# Tuning a minibinder against a phage CII family protein

A tryptophan stands out from a helical face of our target, a phage regulatory CII family protein from the pseudomallei group, with glycines and greasy side chains nearby. A 66-residue minibinder lays three helices over this site. Every structure and binding change here is a computational prediction, not an observation.

Target: MNPNTDTHKLTLQEAVRIGEVTDNDAILEAWASERGYAIVKLPSGVDCCDAAIVELMGKAWSTHGDVGQEIVRTLEDGRVERHEIERVDHRIFKHAQVLLDISARLRGMAE

Starting binder: SMWAKVFSKAEVEKRIAGYKEALDKVKSMPESGDGIHEALKALAISNLESTIAFGEIILADIEAAQ

Here is the predicted structure of the unmutated complex.
């Protein structure tokens, strides 16, 4: 197929196969991050009940507040350190995951 | 009450108290003279005020169900 330079480099097909065999998205996550993206795994289930929606709304509330708290912690020492940025990013990604979960549940209800 | 199915009263009270503590901290911070820093303070204040307001609604709903 495609020759490589001095070392074997993974083809896209090989990377997909590795992810499927290992049930591990580390390569996908690394590629997305290199391109300046973050990925969120969408829910696989399409079953949406009222309890699941209320749970997601509660998570949206608490993860939203967690972002605010983390911003305050970052501001407390008068400068922004790398570890504080990582904590803020973590809270932001958790909140974004919940918002995408809500979107997926609403789409399942529409079907 | 739908909120009582998701949260205990104690859990909501603890979260609201934590958000109020953070809000007090950010409101007490001296003005920095840095526009980005002041914008982040304003964002945190707005975030926490809305979070507390919704939390109080959740708490009232839970208390009414008890």
């Amino acid at each position: 197929m495609n020759p490589n330079t001095d070392t074997h480099k993974l083809t896209l097909q090989e990377a997909v196969r590795i992810g499927e065999v290992t049930d591990n998205d580390a390569i996908l996550e690394a590629w997305a991050s290199e391109r300046g993206y973050a990925i969120v795994k969408l829910p696989s289930g399409v079953d949406c009940c009222d309890a699941a929606i209320v749970e997601l709304m509660g998570k949206a509330w608490s993860t939203h507040g967690d972002v605010g708290q983390e911003i305050v912690r970052t501001l407390e020492d008068g400068r922004v350190e790398r570890h504080e940025i990582e904590r803020v990013d973590h809270r932001i990604f958790k909140h974004a995951q919940v918002l995408l979960d809500i979107s997926a549940r609403l789409r399942g209800m529409a079907e | 009450s739908m909120w009582a199915k998701v949260f205990s009263k104690a859990e909501v009270e603890k979260r609201i108290a934590g958000y109020k503590e953070a809000l007090d901290k950010v409101k007490s911070m001296p003005e920095s003279g840095d526009g980005i820093h002041e914008a982040l303070k304003a964002l945190a204040i707005s975030n926490l005020e809305s979070t507390i307001a919704f939390g109080e609604i959740i708490l009232a709903d839970i208390e009414a169900a008890q």

That tryptophan is the target's Trp61. All swaps are made in the binder, and each mutant is compared with its parent, the best design so far.

## 1. Leucine 48 to phenylalanine

Leu48, in the binder's third helix, rests on target Gly68. Introducing phenylalanine sharply lowers predicted affinity, and no reliable complex emerges. Glycine lets a neighbouring helix come close, probably too close for a rigid ring.

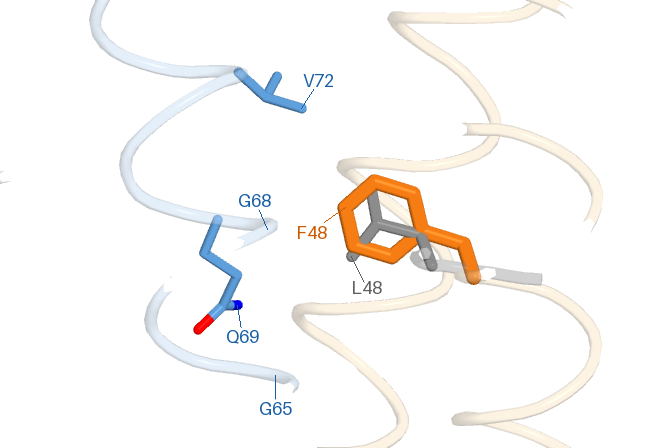
Leucine 48 to phenylalanine near target Gly68 and Val72, with the old side chain gray, the new one orange and target residues blue. Throughout, dashed lines are the polar contacts of just the one model drawn; the description keeps to bonds found in a majority of the models.

## 2. Tyrosine 19 to glutamate

Tyr19, in the second helix, covers target Trp61, Gly65 and Gln69 and hydrogen-bonds to the Ser62 backbone. Predicted binding weakens relative to the parent. Glutamate keeps only Gln69, suggesting that the ring's broad coverage matters.

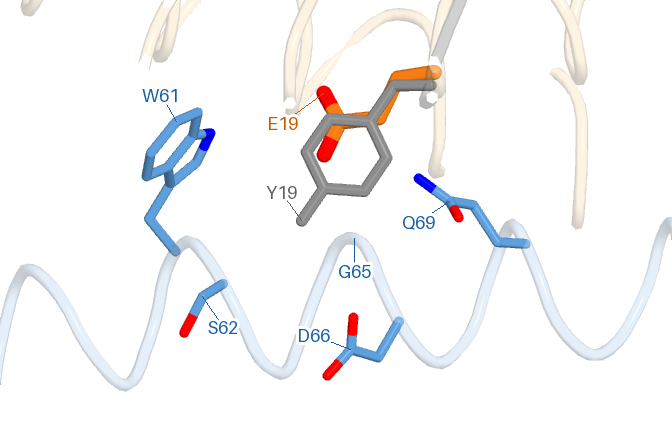
Tyrosine 19 to glutamate near target Trp61, Gly65 and Gln69.

## 3. Asparagine 47 to glutamine

Asn47, in the third helix, hydrogen-bonds to the backbone and side chain of target His64 and lies against Gly68. The modelled interaction loses much of its strength, leaving no trustworthy pose. Glutamine offers the same amide one carbon farther out, so exact reach probably counts.

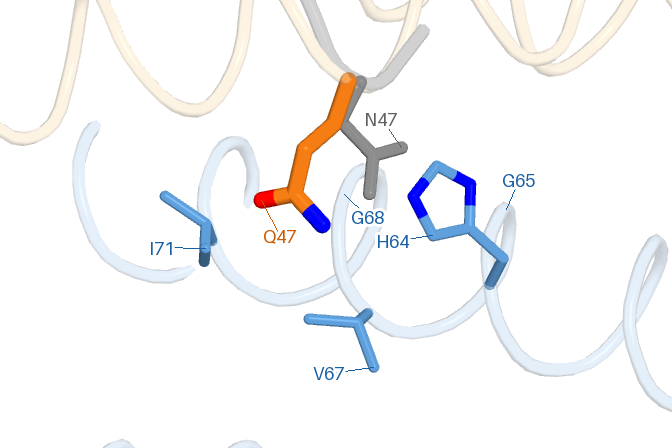
Asparagine 47 to glutamine near target His64 and Gly68.

## 4. Isoleucine 16 to leucine

Ile16, in the second helix, only grazes target Trp61. The swap seems to leave predicted affinity intact. Leucine makes no lasting contact, but there is little to lose. The parent stays.

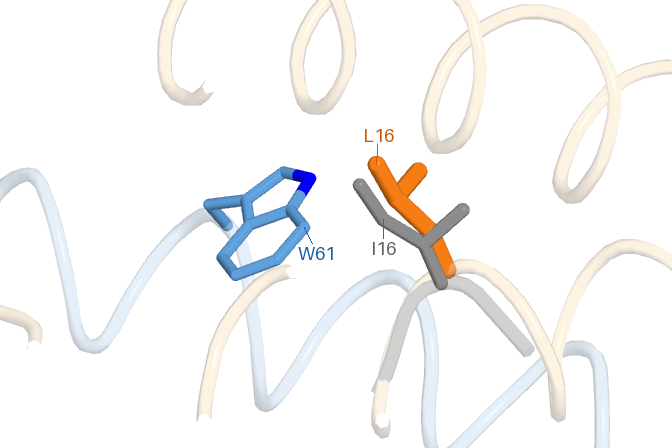
Isoleucine 16 to leucine near target Trp61.

## 5. Histidine 37 to phenylalanine

His37, early in the third helix, leans on target Leu75. Predicted affinity goes up. Phenylalanine keeps Leu75 and reaches Gly78 in the target's adjoining loop, and a nonpolar ring likely suits this greasy patch better. This mutant becomes the parent.

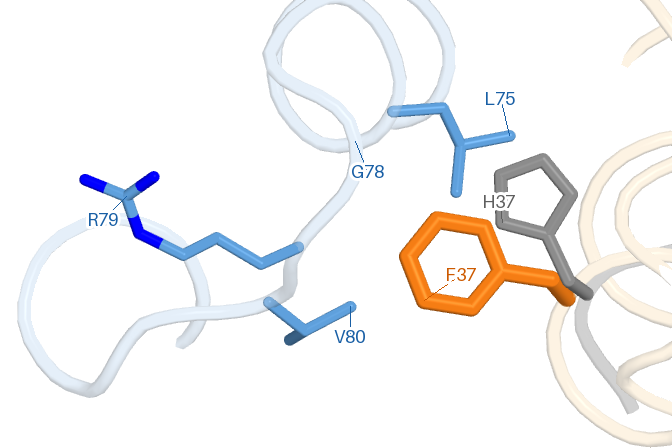
Histidine 37 to phenylalanine near target Leu75 and Gly78.

## 6. Phenylalanine 7 to glutamate, tyrosine 19 to valine

Phe7, in a binder loop, covers target Gly58 and Trp61, while Tyr19 spans Trp61, Gly65 and Gln69. With both swaps in place, computed binding is weaker than the parent's. Glu7 merely brushes Gly58, and Val19 hardly meets Gln69. Stripping two rings from Trp61 is the likely cost, though their shares cannot be separated.

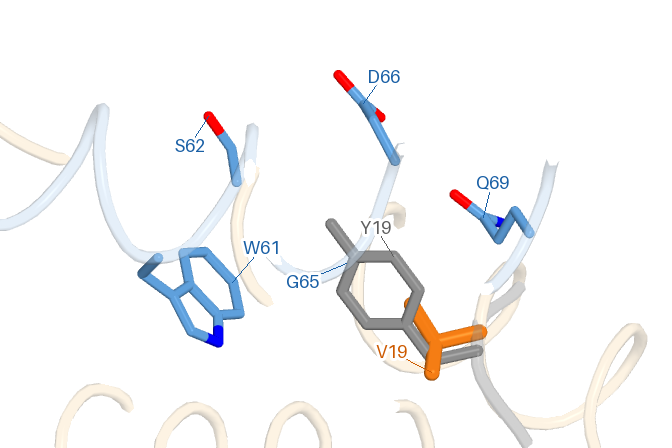
Tyrosine 19 to valine near target Trp61, Gly65 and Gln69.

## 7. Methionine 29 to serine

Met29, in the loop after the second helix, lies across target Leu75 and Glu76. Introducing serine decreases predicted affinity. It holds neither residue, and binder Lys41 also slips off Leu75. Serine is probably too short to cover this patch.

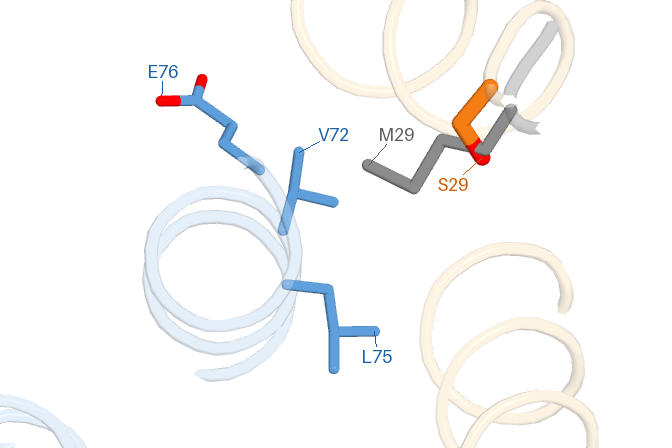
Methionine 29 to serine near target Leu75 and Glu76.

## 8. Leucine 40 to isoleucine, threonine 51 to phenylalanine

In the third helix, Leu40 touches target Leu75, while Thr51 nestles against Trp61 and Gly65 and hydrogen-bonds to Trp61 and His64. Predicted binding is far weaker than the parent's, with no dependable pose. A bulky ring in the snug space at 51 is the likelier culprit, but neither swap is tested alone.

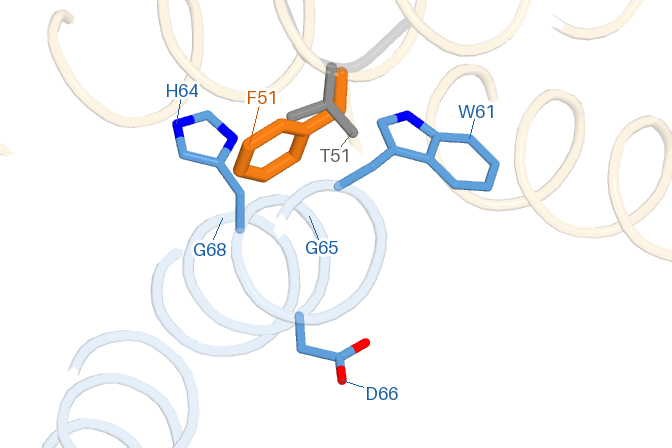
Threonine 51 to phenylalanine, laid onto the parent's pose, near target Trp61, His64 and Gly65.

## 9. Serine 50 to tyrosine

Ser50, in the third helix, just skims target His64. The modelled interaction keeps the parent's strength. Tyrosine does settle against His64, yet an added contact need not bring a gain. The swap is left behind.

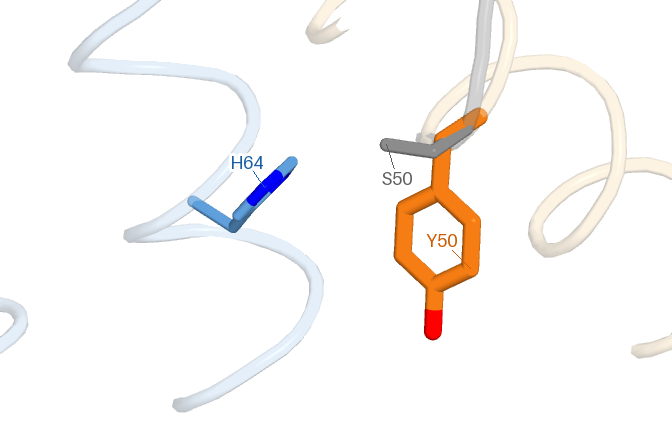
Serine 50 to tyrosine near target His64.

## 10. Alanine 22 to glutamate

Ala22, in the second helix, sits against target Val72. The swap seems to diminish predicted affinity greatly, and no convincing complex forms. A long, charged side chain probably fits poorly against this close, nonpolar neighbour.

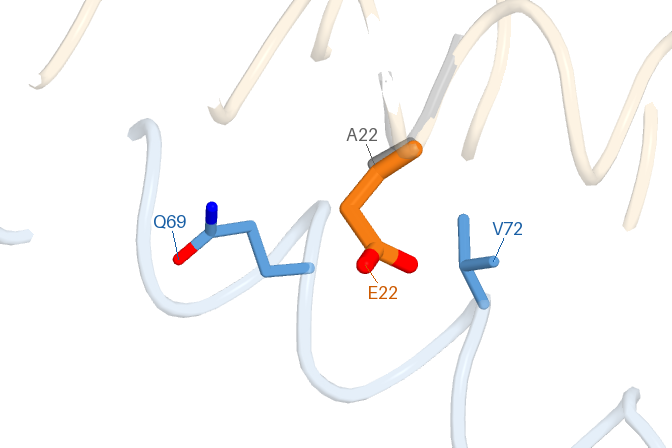
Alanine 22 to glutamate near target Gln69 and Val72.

## 11. Leucine 40 to lysine, lysine 41 to glycine

These third-helix neighbours both touch target Leu75. Predicted affinity stays about the same. Lys40 keeps Leu75 and adds a hydrogen bond to Thr74, while Gly41 nearly loses touch. Gain and loss may cancel, and neither swap is kept.

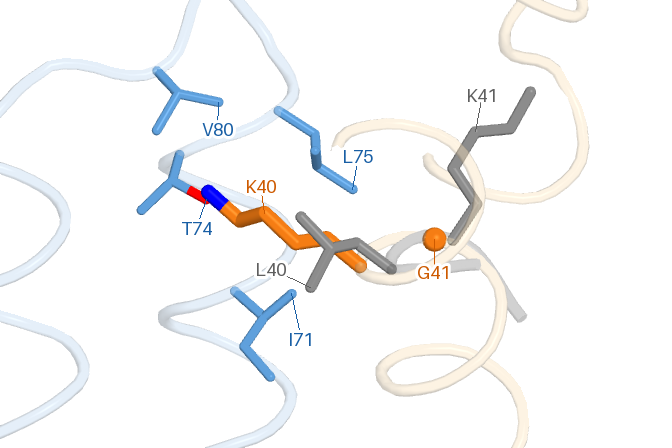
Leucine 40 to lysine and lysine 41 to glycine near target Thr74 and Leu75.

## 12. Asparagine 47 to serine

The parent's Asn47 still hydrogen-bonds to target His64 beside Gly68. With serine in place, computed binding is much weaker and the pose becomes uncertain. Shorter and longer polar replacements both fare badly, suggesting that asparagine's length and amide together fit this spot.

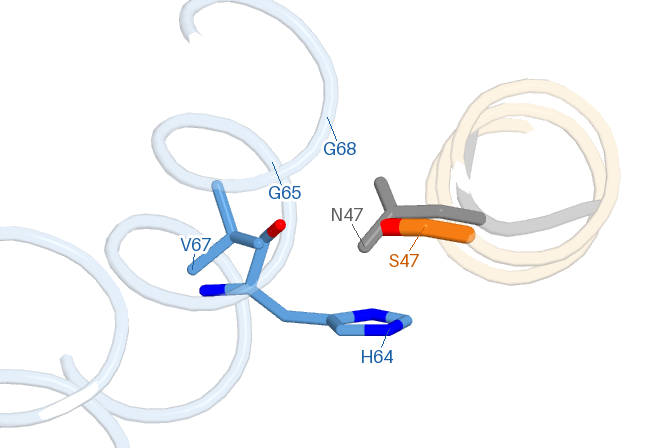
Asparagine 47 to serine near target His64 and Gly68.

## 13. Alanine 44 to valine

Ala44, in the third helix, meets target Ile71. Introducing valine reduces predicted affinity. Ile71 stays in contact, but binder Phe37, Lys41 and Asn47 lose their packing against Gly78, Leu75 and Gly68, respectively. The branched side chain may prop the helices apart.

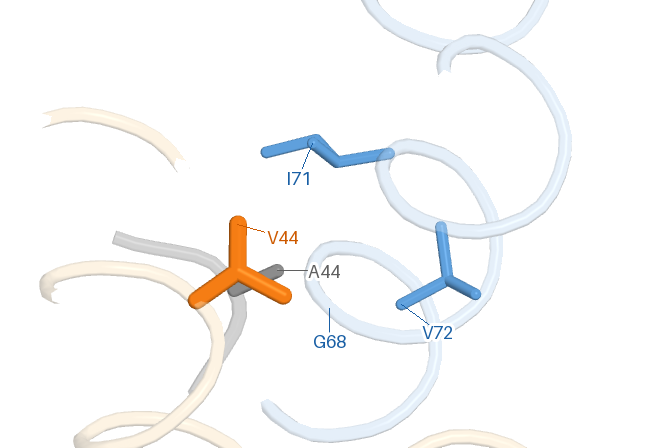
Alanine 44 to valine near target Gly68 and Ile71.

## 14. Isoleucine 36 to arginine, threonine 51 to serine

Ile36, in the third helix, has no persistent target contact, whereas Thr51 fits against target Trp61, Gly65 and His64. Predicted binding improves on the parent. Arg36 also stays clear of the target. Ser51 gives up threonine's packing but keeps the backbone hydrogen bond to Trp61 and the bond to His64. These contacts do not explain the gain, and neither swap can claim it alone. Both pass into the new parent.

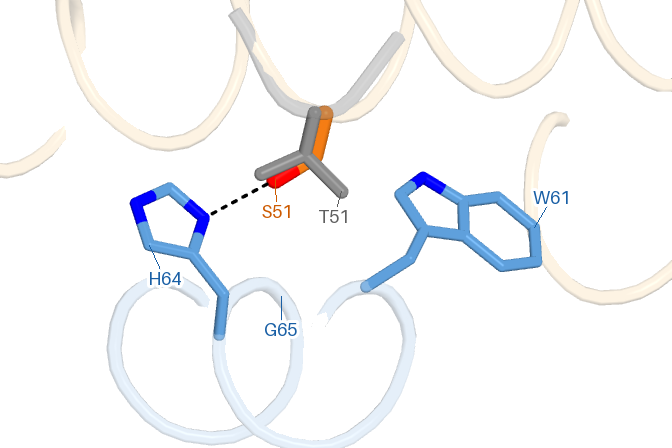
Threonine 51 to serine near target Trp61, His64 and Gly65.

## 15. Glycine 18 to serine, phenylalanine 54 to leucine

Gly18, in the second helix, hydrogen-bonds through its backbone to target Gln69, and Phe54, in the third, lies on Trp61. The modelled interaction loses strength against the parent. Ser18 adds a hydrogen bond to Gln69 and Leu54 still touches Trp61, but binder Trp3 leaves target Val54. Losing a ring beside Trp61 may be responsible, though the serine could also contribute.

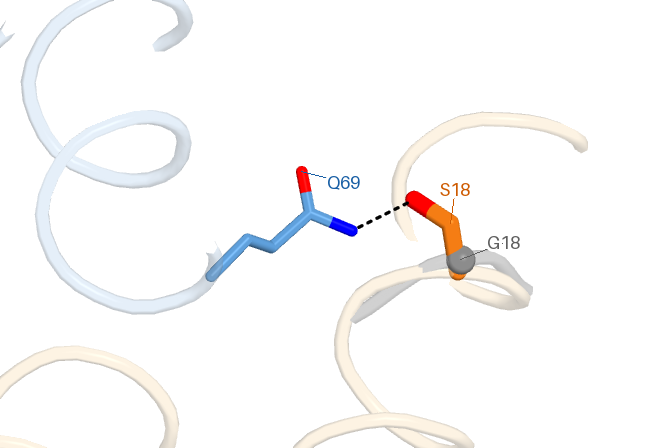
Glycine 18 to serine near target Gln69.

## 16. Arginine 15 to glutamate, serine 51 to threonine

Arg15, in the second helix, contacts target Trp61 and Ser62 and forms a salt bridge with Asp66. Ser51 hydrogen-bonds to Trp61 and His64. The pair seems to leave predicted affinity unchanged. Glu15 keeps only Trp61, while Thr51 regains its packing on Trp61 and Gly65. The salt bridge may be dispensable, or its loss offset. The parent stays.

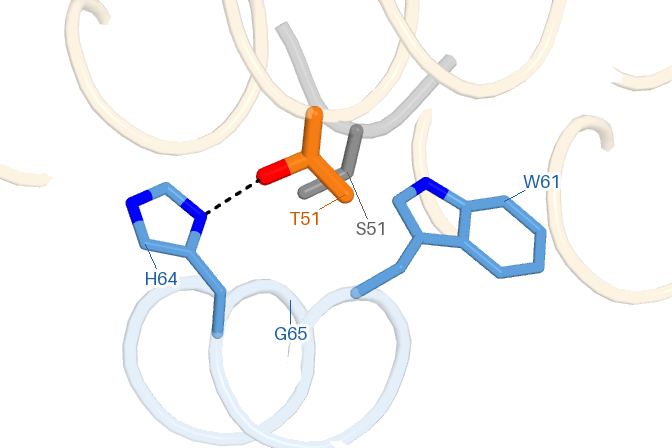
Serine 51 to threonine near target Trp61, His64 and Gly65.

## 17. Serine 51 to proline

Ser51 holds target Trp61 through its backbone and also hydrogen-bonds to His64. Predicted affinity goes down steeply. Proline keeps the Trp61 bond and presses on His64 and Gly65, but cannot hydrogen-bond to histidine. Binder Asn47 also loses the His64 backbone and Gly68, so proline probably distorts this stretch of helix.

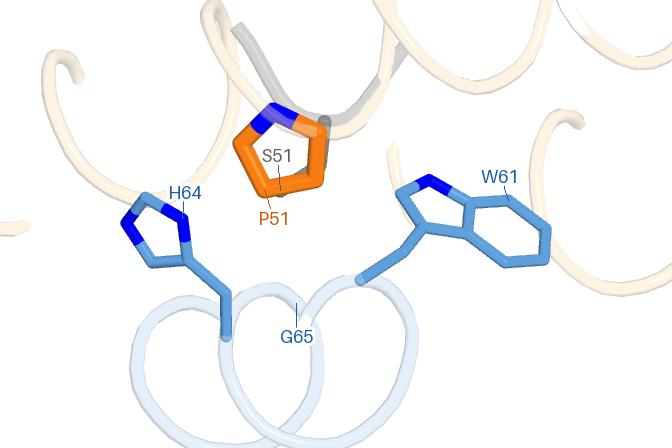
Serine 51 to proline near target Trp61, His64 and Gly65.

## 18. Alanine 22 to serine, glutamate 49 to glutamine

Ala22 rests on target Val72, while Glu49, in the third helix, makes no regular contact. With both swaps in place, computed binding about matches the parent's. Ser22 keeps Val72 and hydrogen-bonds to Gln69, and Gln49 stays off the target. Unlike glutamate, serine seems small enough for position 22. Neither swap is carried forward.

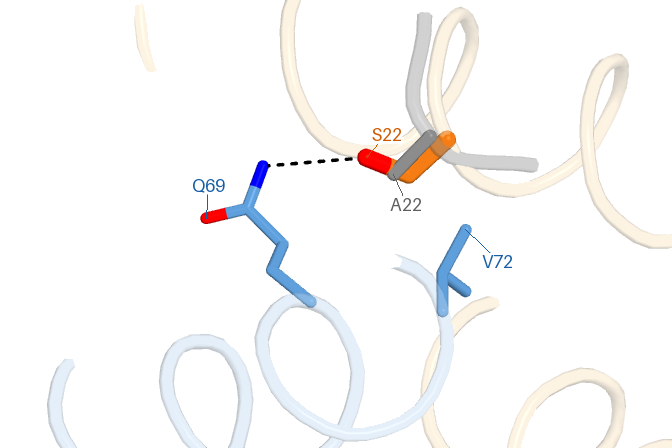
Alanine 22 to serine near target Gln69 and Val72.

## What this target wants

The best design is mutant 14, predicted to bind far better than the start. It carries histidine 37 to phenylalanine, isoleucine 36 to arginine and threonine 51 to serine.

Final binder: SMWAKVFSKAEVEKRIAGYKEALDKVKSMPESGDGRFEALKALAISNLESSIAFGEIILADIEAAQ

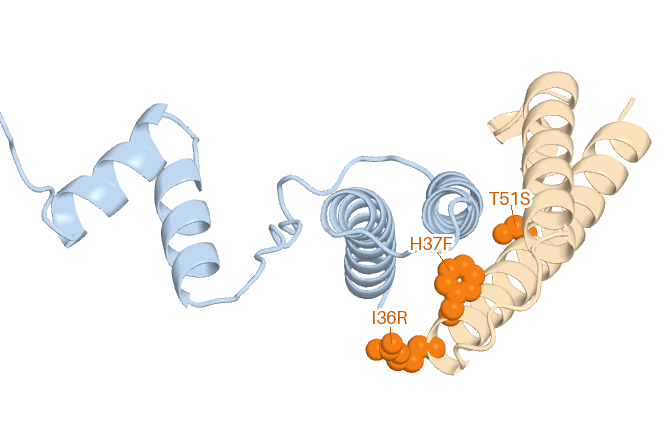
The final complex, with the target pale blue, the binder pale orange and side chains that differ from the start as orange spheres.

The predictions favor aromatic cover for target Trp61, most clearly from binder Tyr19 and, on evidence from paired swaps, from Phe7 and Phe54. Around target Leu75, they favor sizeable nonpolar side chains, namely binder Met29 and Phe37. At target His64, they favor precisely placed hydrogen bonds, from asparagine at binder position 47 and serine or threonine at 51.

Where the helices approach closely, the predictions favor restraint: alanine or serine at binder position 22, alanine at 44 and leucine rather than phenylalanine at 48. Avoid extra bulk in these spots, charge against target Val72, proline at binder position 51, and trimming the large side chains that shelter the target's Trp61 and Leu75.